A binder for this site on a TfoX/Sxy family protein from Actinomycetes faced a mixed chemical problem. Prolines, alanines and other nonpolar residues offered surface to bury, while nearby helices carried arginines and aspartates, whose charges are costly to shield from water.

Target sequence: MPYDEQLAERVRALVPSLPVAPVRERPMFGGLGFLTDGGHMAVCVAGSGEGLLVRVPAEDSPALRAQDGVGPMVMGGRASASWVVVATGLLTDYDALRAWCRRGDAVAAALPPKER

Starting antibody Fv: VH: EVQLLESGGGLVQPGGSLRLSCAASGFTFSDYYMSWVRQAPGKGLEWVSSIGRRGSNIYYADSVKGRFTISRDNSKNTLYLQMNSLRAEDTAVYYCAREYYSRYDEPDTMDVWGQGTTVTVSS VL: QAVLTQPASLSASPGASASLTCTLRSGFNVRFYDIYWYQQKPGSPPQYLLRYFSDSSKQQGSGVPSRFSGSKDASANAGILLISGLQSEDEADYYCMILFSGRRVFGGGTKLTVL

A model of the two together, with the target as the first chain:
């Protein structure tokens, strides 16, 4: 598996305690996504040592990325306004990991359900 | 002043139906998840159902799933609980409660409760 | 088996401390859960007291005196509500609650008597 299995296990252990607990895991190229019932990815565990992708409000993204260890998510050469990458060094403390997972959960939970 | 006021309780026969309402004021209703929690006479608290900000992310206790329907009307600041196929064990005071404030990454759950409305299911 | 277990009753003297436990069932690890605490006096709805996850992640409810505090006992797999300097007004039922997979799970409650 190409994703960080140790971080995924820690995230999986936290998921049931989230206010809108993600109900699905989706393996992806290079990651493991955690999705809410509405079909939105709250967080994604990246490859080993590559950190956690967290969904954030676009208006908050610049302030969040000003923190050391928080950077832009770049897909296809474009930086996403709605996602940040949180370095693994910021996630060693369970309080910090939970805080980031809750942020992604809260944002995903606010989105309208995806059409099927 | 944040307030929740339940209504719609009463006496109903087994197999009957009842619709509860919860009128909210003093806060931005559409920013909050909402819950129903019940308490049978002399018993503890039992969560019944929760609903997300736009009427999505709905959860039910196993004891009521398929019989109860939670809904909300954000234009009226009102939470609802439609109760069908009522049973004697549904006899309780029903409270509405607001849950975490999703605008802030704050895990406040059930921080404000209403006064409750009484449902009695008896033949 | 209940997910959360609380003793049915507890008695303590005015001015003393009471330690109310909320034990999670085998298969749950208290480390991963916020433990929410509620107080209910006779004839009244429950009132939010506090939330405890860790010393760096906790919240006191609005207007709740600092003599109410939360903690965890990892060896007992339990959340703890500590009430110090007990007053007669603290006589009430106390409930713990966790969020689990979209569910809000309450303990059975503890009746605290202040003698």
């Amino acid at each position: 598996m190409p994703y960080d299995e140790q971080l995924a296990e820690r995230v999986r252990a936290l998921v049931p305690s989230l206010p809108v607990a993600p109900v699905r895991e989706r393996p992806m190229f290079g990651g493991l996504g955690f999705l809410t019932d509405g079909g939105h990815m709250a967080v994604c565990v990246a490859g080993s040592g590559e950190g956690l992708l967290v969904r954030v409000p676009a208006e908050d993204s610049p302030a969040l990325r000003a923190q050391d260890g928080v950077g832009p998510m770049v897909m296809g050469g474009r930086a996403s306004a709605s996602w940040v990458v949180v370095a693994t060094g910021l996630l060693t403390d369970y309080d910090a990991l939970r805080a980031w997972c809750r942020r992604g959960d809260a944002v995903a939970a606010a989105l309208p359900p995806k059409e099927r | 002043e944040v307030q929740l006021l339940e209504s719609g309780g009463g006496l109903v026969q087994p197999g009957g139906s009842l619709r509860l309402s919860c009128a909210a004021s003093g806060f931005t209703f559409s920013d909050y998840y909402m819950s129903w929690v019940r308490q049978a006479p002399g018993k503890g608290l039992e969560w019944v159902s929760s609903i997300g900000r736009r009427g999505s992310n709905i959860y039910y206790a196993d004891s009521v799933k398929g019989r109860f329907t939670i809904s909300r009307d954000n234009s009226k600041n009102t939470l609802y609980l439609q109760m069908n196929s009522l049973r004697a064990e549904d006899t309780a005071v029903y409270y509405c409660a607001r849950e975490y404030y999703s605008r802030y990454d704050e895990p406040d759950t059930m921080d404000v409760w209403g006064q409750g409305t009484t449902v009695t299911v008896s033949s | 088996q209940a997910v959360l277990t609380q003793p049915a009753s507890l008695s303590a003297s005015p001015g003393a401390s009471a330690s109310l436990t909320c034990t999670l069932r085998s298969g749950f690890n208290v480390r991963f859960y916020d433990i929410y605490w509620y107080q209910q006096k006779p004839g009244s709805p429950p009132q939010y007291l506090l939330r405890y996850f860790s010393d760096s992640s906790k919240q006191q409810g609005s207007g709740v005196p600092s003599r109410f505090s939360g903690s965890k006992d990892a060896s007992a797999n339990a959340g703890i509500l500590l009430i110090s300097g007990l007053q007669s007004e603290d006589e009430a039922d106390y409930y713990c609650m966790i969020l689990f997979s979209g569910r809000r799970v309450f303990g059975g409650g503890t009746k605290l008597t202040v003698l």

All structures and binding effects described here were computed, not measured. Numbering is sequential along each chain. Binder residues carry the label VH or VL, and all others belong to the target.

## Variant 1: VL D34Y

The first replacement was VL D34Y, and predicted affinity worsened sharply. VL Asp34, in CDR-L1, had formed salt bridges with target Arg98 and Arg102. The variant could not be placed reliably on the target, so its contacts were unknown, but a bulky, neutral tyrosine probably could not stand in for a carboxylate serving both arginines.

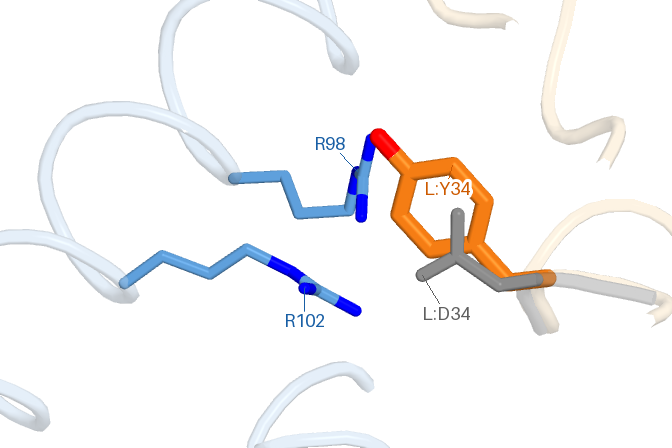
VL D34Y is overlaid on the earlier pose near Arg98 and Arg102, with the old side chain gray, the new one orange and target residues blue. These views use one predicted model apiece and draw its polar contacts as dashes; the discussion ignores those that don't recur across predictions.

## Variant 2: VL D34Y + VL F53Y

Frankly, VL D34Y + VL F53Y looked like a long step backward in the predictions. Besides removing the same carboxylate, it added a hydroxyl to VL Phe53, the CDR-L2 ring lying against Asp95 and Arg98. No dependable complex emerged. Since VL D34Y had fared badly alone, the hydroxyl's own effect remained unknown.

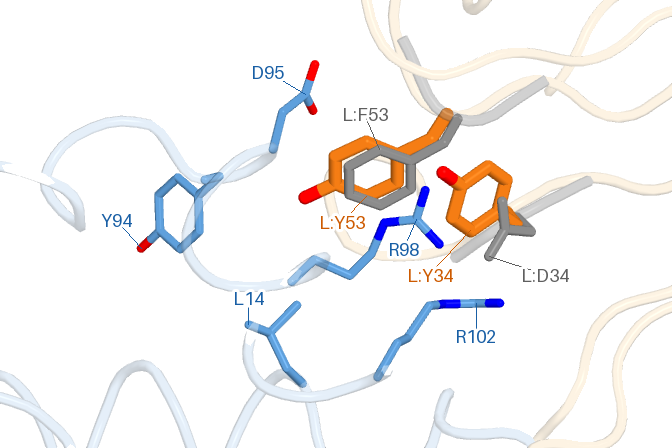
VL D34Y + VL F53Y is overlaid on the earlier pose near target Tyr94, Asp95, Arg98 and Arg102.

## Variant 3: VH R54M + VL S54K

Once VH R54M + VL S54K was introduced, the Fv became a far weaker predicted binder. VH Arg54 had only grazed Ala110, whereas VL Ser54 had hydrogen-bonded to Asp95. Lysine might seem a natural partner for aspartate, but its length may not have suited serine's niche. With paired replacements and an uncertain pose, neither could be blamed alone.

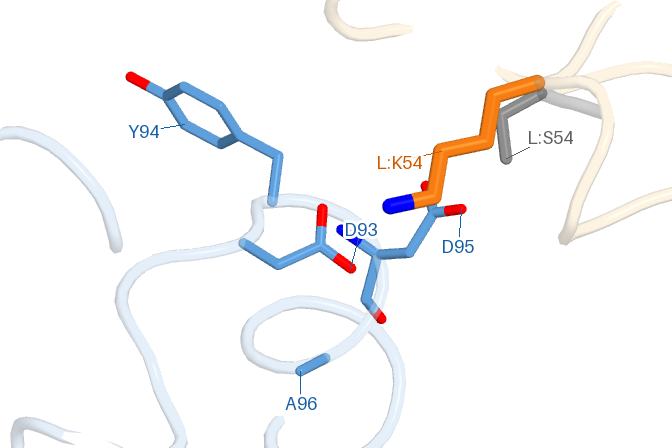
VL S54K is overlaid on the earlier pose beside target Asp93, Tyr94 and Asp95.

## Variant 4: VH D105K + VL G102L

Compared with the incumbent, still the starting design, VH D105K + VL G102L was predicted to reduce affinity greatly. VH Asp105 had lightly contacted the helix bearing target Arg102 and Arg103, and VL Gly102 had brushed Ala21. The new arrangement was unresolved. Reversing the charge beside arginines could have caused repulsion, and leucine could have crowded CDR-L3.

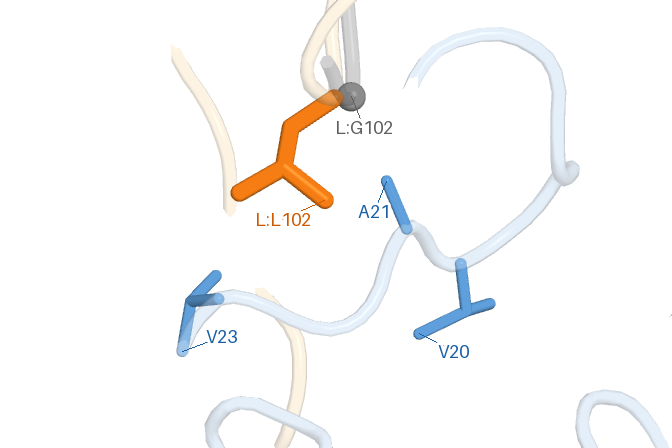
VL G102L is overlaid on the earlier pose near target Val20, Ala21 and Val23.

## Variant 5: VL R31W

Next came VL R31W, and computed affinity fell steeply. VL Arg31 had rested against Tyr94, and no trustworthy pose was found with tryptophan. A flexible arginine can lie along an aromatic ring in ways that a rigid indole perhaps could not reproduce here.

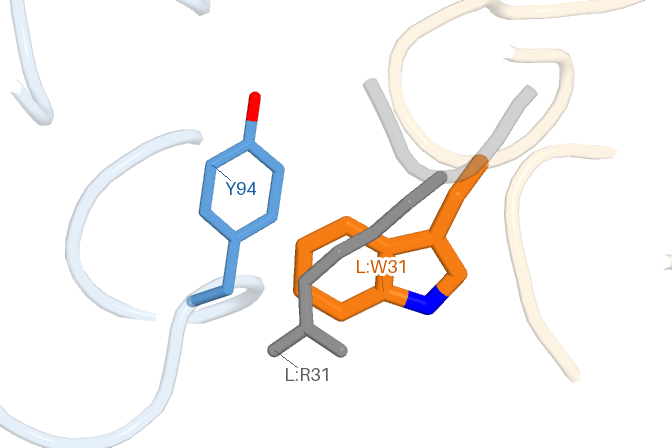
VL R31W is shown beside target Tyr94.

## Variant 6: VL R51Q

VL R51Q looked like a major setback for modelled binding. The framework residue VL Arg51 had sat close to target Arg98, so a neutral glutamine might have been expected to relieve repulsion. Instead, the variant had no convincing placement, a result the contacts did not explain.

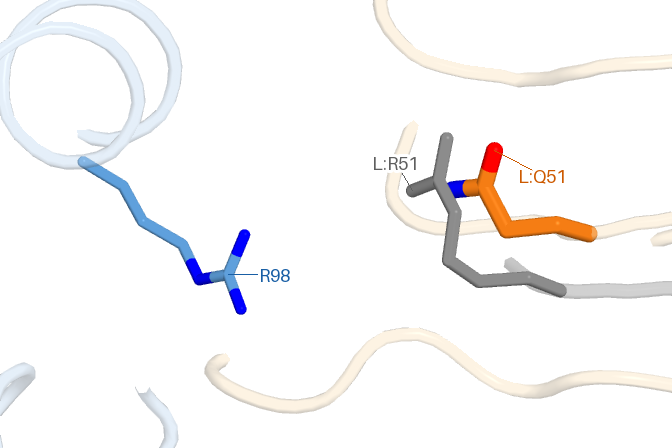
VL R51Q is shown beside target Arg98.

## Variant 7: VH R53L + VL F100H

With VH R53L + VL F100H in place, the Fv became a tighter predicted binder. VH Leu53 kept the arginine's packing against Ala110, while VL His100 only skimmed Pro16, where phenylalanine had packed. Leucine plausibly suited alanine's methyl group without bringing a charge along, although neither replacement was tested separately. Both were carried forward in the new incumbent.

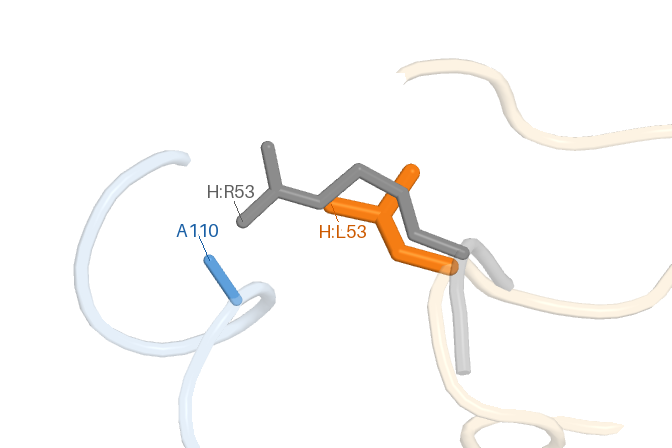
VH R53L is shown beside target Ala110.

## Variant 8: VH Y101H

Relative to that incumbent, VH Y101H was predicted to enhance affinity. In CDR-H3, VH Tyr101 had leaned on Ala106 and hydrogen-bonded to its backbone, yet histidine made no persistent target contact. Elsewhere, VH Tyr100 gained a hydrogen bond to the Pro19 backbone, and VL Arg51 came near the like-charged Arg102. The smaller ring may have let the loop settle differently, though these mixed changes offered no clear explanation. The replacement was kept.

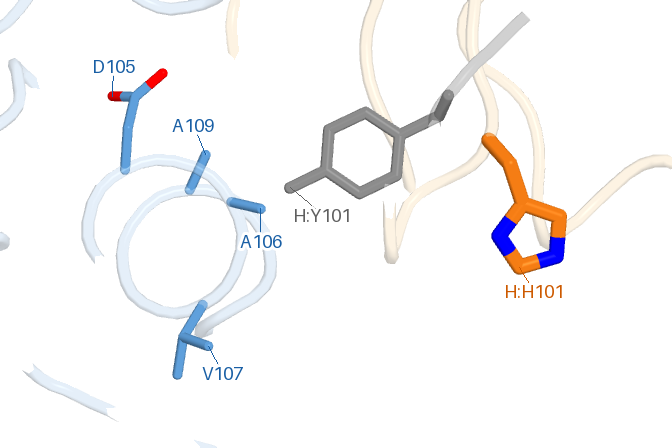
VH Y101H is shown with target Asp105, Ala106, Val107 and Ala109.

## Variant 9: VL Y33K + VL S101H

The pair VL Y33K + VL S101H followed, and predicted affinity worsened. VL Tyr33 had packed against Ser17, but lysine scarcely reached Pro16 and Ser17. VL His101 retained serine's backbone-to-backbone hydrogen bond with Pro16 and added packing there. However, the salt bridge from VH Asp105 to target Arg103 disappeared, as did the hydrogen bond from VL Ser56 to Asp95. The losses apparently outweighed the gain.

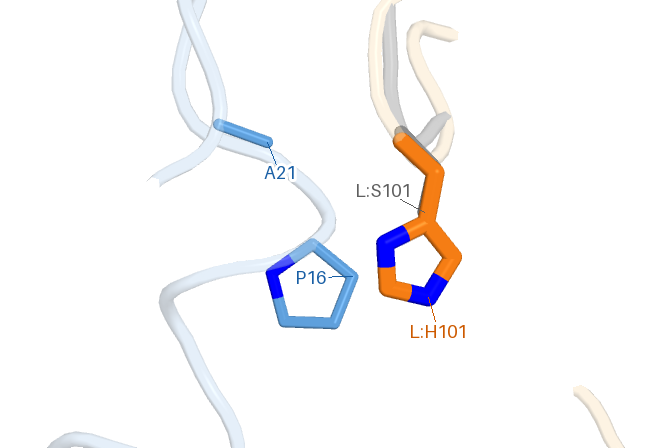
VL S101H is shown with target Pro16 and Ala21.

## Variant 10: VL F32S

VL F32S looked like a step backward for computed binding. VL Phe32 had nestled against Ala13 and Tyr94, while serine retained only the backbone hydrogen bond to Ser17. A small polar side chain probably left this hydrophobic patch poorly covered.

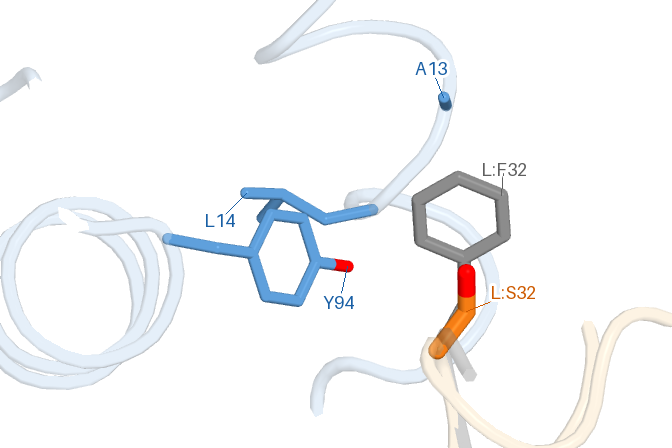
VL F32S is shown with target Ala13, Leu14 and Tyr94.

## Variant 11: VH L53K + VH Y104R

Once VH L53K + VH Y104R was introduced, predicted binding became much weaker. Lysine loosened the contact that leucine had made with Ala110. VH Tyr104 had packed against Pro19 and Ala106 and hydrogen-bonded to target Asp105, whereas arginine merely grazed Ala106. Salt bridges from VH Arg103 to target Asp60 and from VH Asp105 to target Arg103 also vanished, along with the hydrogen bond from VL Ser57 to Arg98. Together, the cations seemed ill suited to these largely nonpolar contacts near target arginines.

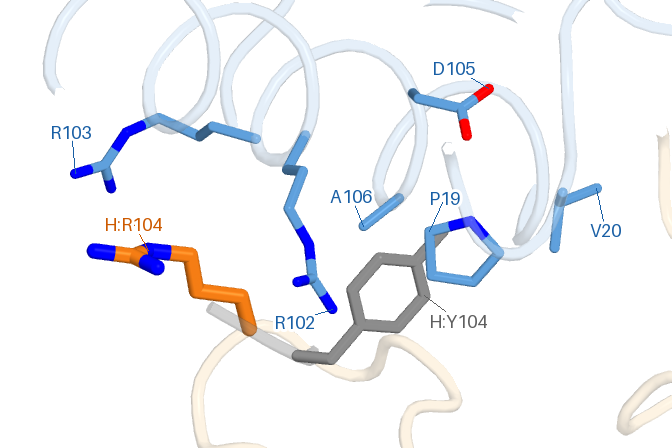
VH Y104R is shown with target Pro19, Arg102, Arg103, Asp105 and Ala106.

## Variant 12: VL F32V

Against the incumbent, VL F32V was predicted to strengthen binding. Valine preserved the packing against Tyr94 and the backbone hydrogen bond to Ser17, and contacted Leu14 in place of Ala13. VH Tyr104 gained packing against Arg102, although VH Tyr100 lost its hydrogen bond to Pro19 and VH Asp105 its salt bridge to target Arg103. Read alongside serine, valine suggested that this position needed hydrophobic contact but no aromatic ring. This variant became the incumbent.

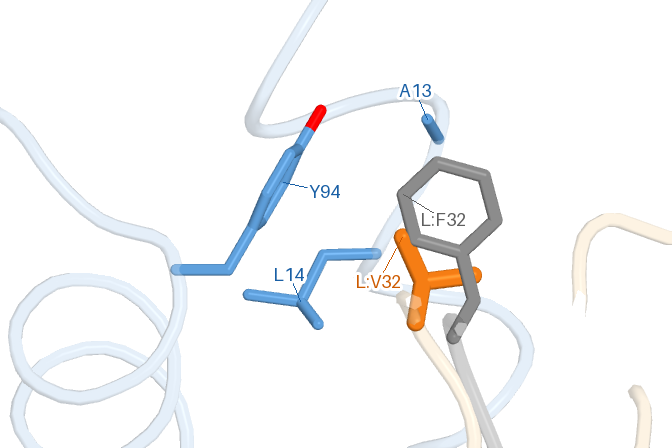
VL F32V is shown with target Ala13, Leu14 and Tyr94.

## Variant 13: VH P107N + VL F53Q

Then came VH P107N + VL F53Q, and modelled affinity declined. VH Asn107 kept proline's packing against Arg102 and added a hydrogen bond to it. VL Phe53 had covered Tyr94, Asp95 and Arg98, but glutamine only brushed the latter two. VH Tyr104 traded its packing against Pro19 and Ala106 for packing and a hydrogen bond with target Arg103. VL Val32 gained a backbone hydrogen bond to Arg98, which no longer lay near VL Arg51. The added polar contacts apparently did not repay the lost packing.

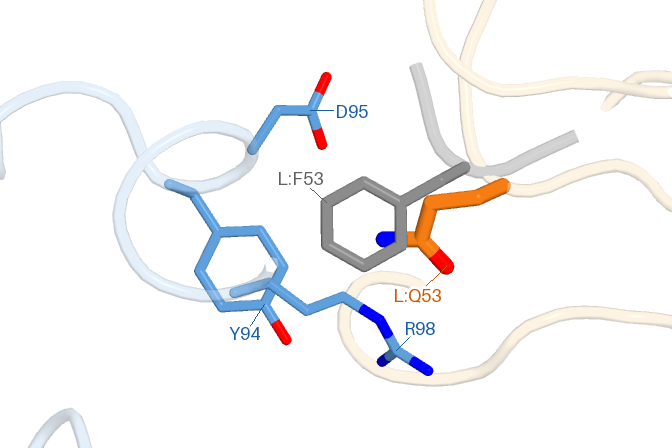
VL F53Q is shown with target Tyr94, Asp95 and Arg98.

## Variant 14: VH Y59L

Frankly, VH Y59L looked like a severe loss in the predictions. VH Tyr59 had touched Val20 and Ala21 only lightly, and leucine made no lasting contact. VH Tyr104 also lost its packing against Pro19 and Ala106, hinting that the peripheral tyrosine had supported the interface indirectly.

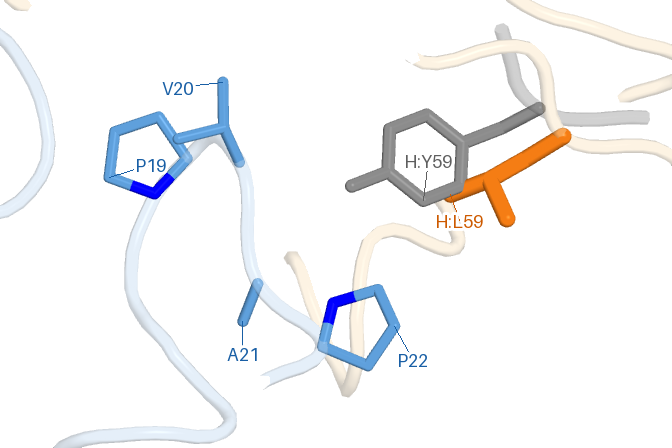
VH Y59L is shown with target Pro19, Val20, Ala21 and Pro22.

## Variant 15: VL S54Y + VL H100M

With VL S54Y + VL H100M introduced, the Fv became a much weaker predicted binder. VL Tyr54 lay against Asp95 but gave up serine's hydrogen bond, while VL Met100, like histidine, hardly met Pro16. Losing a small hydrogen-bond donor was a plausible cause, consistent with variant 3, although VL Ser54 was never replaced alone.

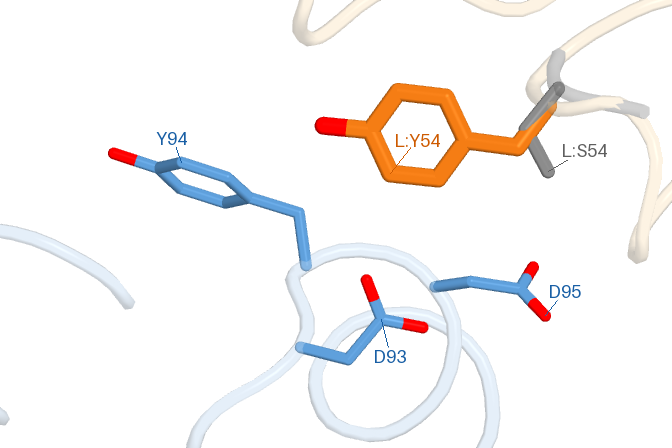
VL S54Y is shown with target Asp93, Tyr94 and Asp95.

## What the predictions favored

The best design was variant 12, which carried VH R53L + VH Y101H + VL F32V + VL F100H and was predicted to bind far better than the starting Fv.

Final sequence: VH: EVQLLESGGGLVQPGGSLRLSCAASGFTFSDYYMSWVRQAPGKGLEWVSSIGLRGSNIYYADSVKGRFTISRDNSKNTLYLQMNSLRAEDTAVYYCAREYHSRYDEPDTMDVWGQGTTVTVSS VL: QAVLTQPASLSASPGASASLTCTLRSGFNVRVYDIYWYQQKPGSPPQYLLRYFSDSSKQQGSGVPSRFSGSKDASANAGILLISGLQSEDEADYYCMILHSGRRVFGGGTKLTVL

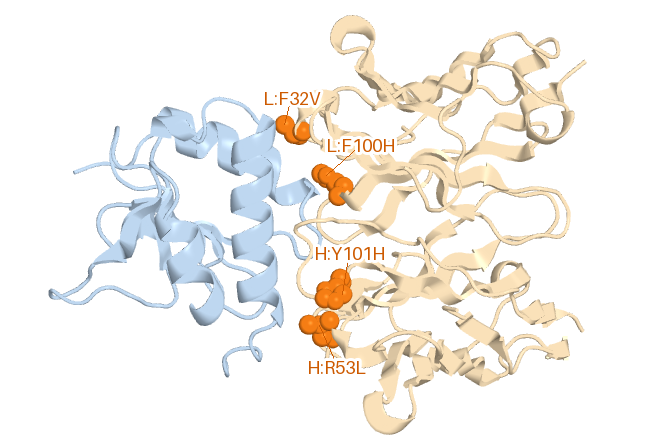
The final complex is shown with the target pale blue, the binder pale orange and side chains differing from the start as orange spheres.

Along the target's charged helix, the predictions favored a carboxylate at VL 34 for Arg98 and Arg102. The best design also retained small hydrogen-bonding serines at VL 54, 56 and 57 for Asp95 and Arg98, with VL Phe53 and VL Arg31 packing against Tyr94.

On the nonpolar surfaces, they favored a compact hydrophobic residue at VL 32 against Leu14 and Tyr94. Paired replacements more tentatively supported leucine at VH 53 against Ala110, tyrosine at VH 104 across Pro19 and Ala106, and tyrosine at VL 33 beside Ser17. Histidine was preferred to tyrosine at VH 101, despite making less contact.

The predictions argued against adding positive charge near the target's arginines, enlarging VL Ser54, or exchanging packing residues for polar ones at VL 32 and VL 53. They also favored keeping VH Tyr59 and VL Arg51, whose direct contacts had made them look dispensable.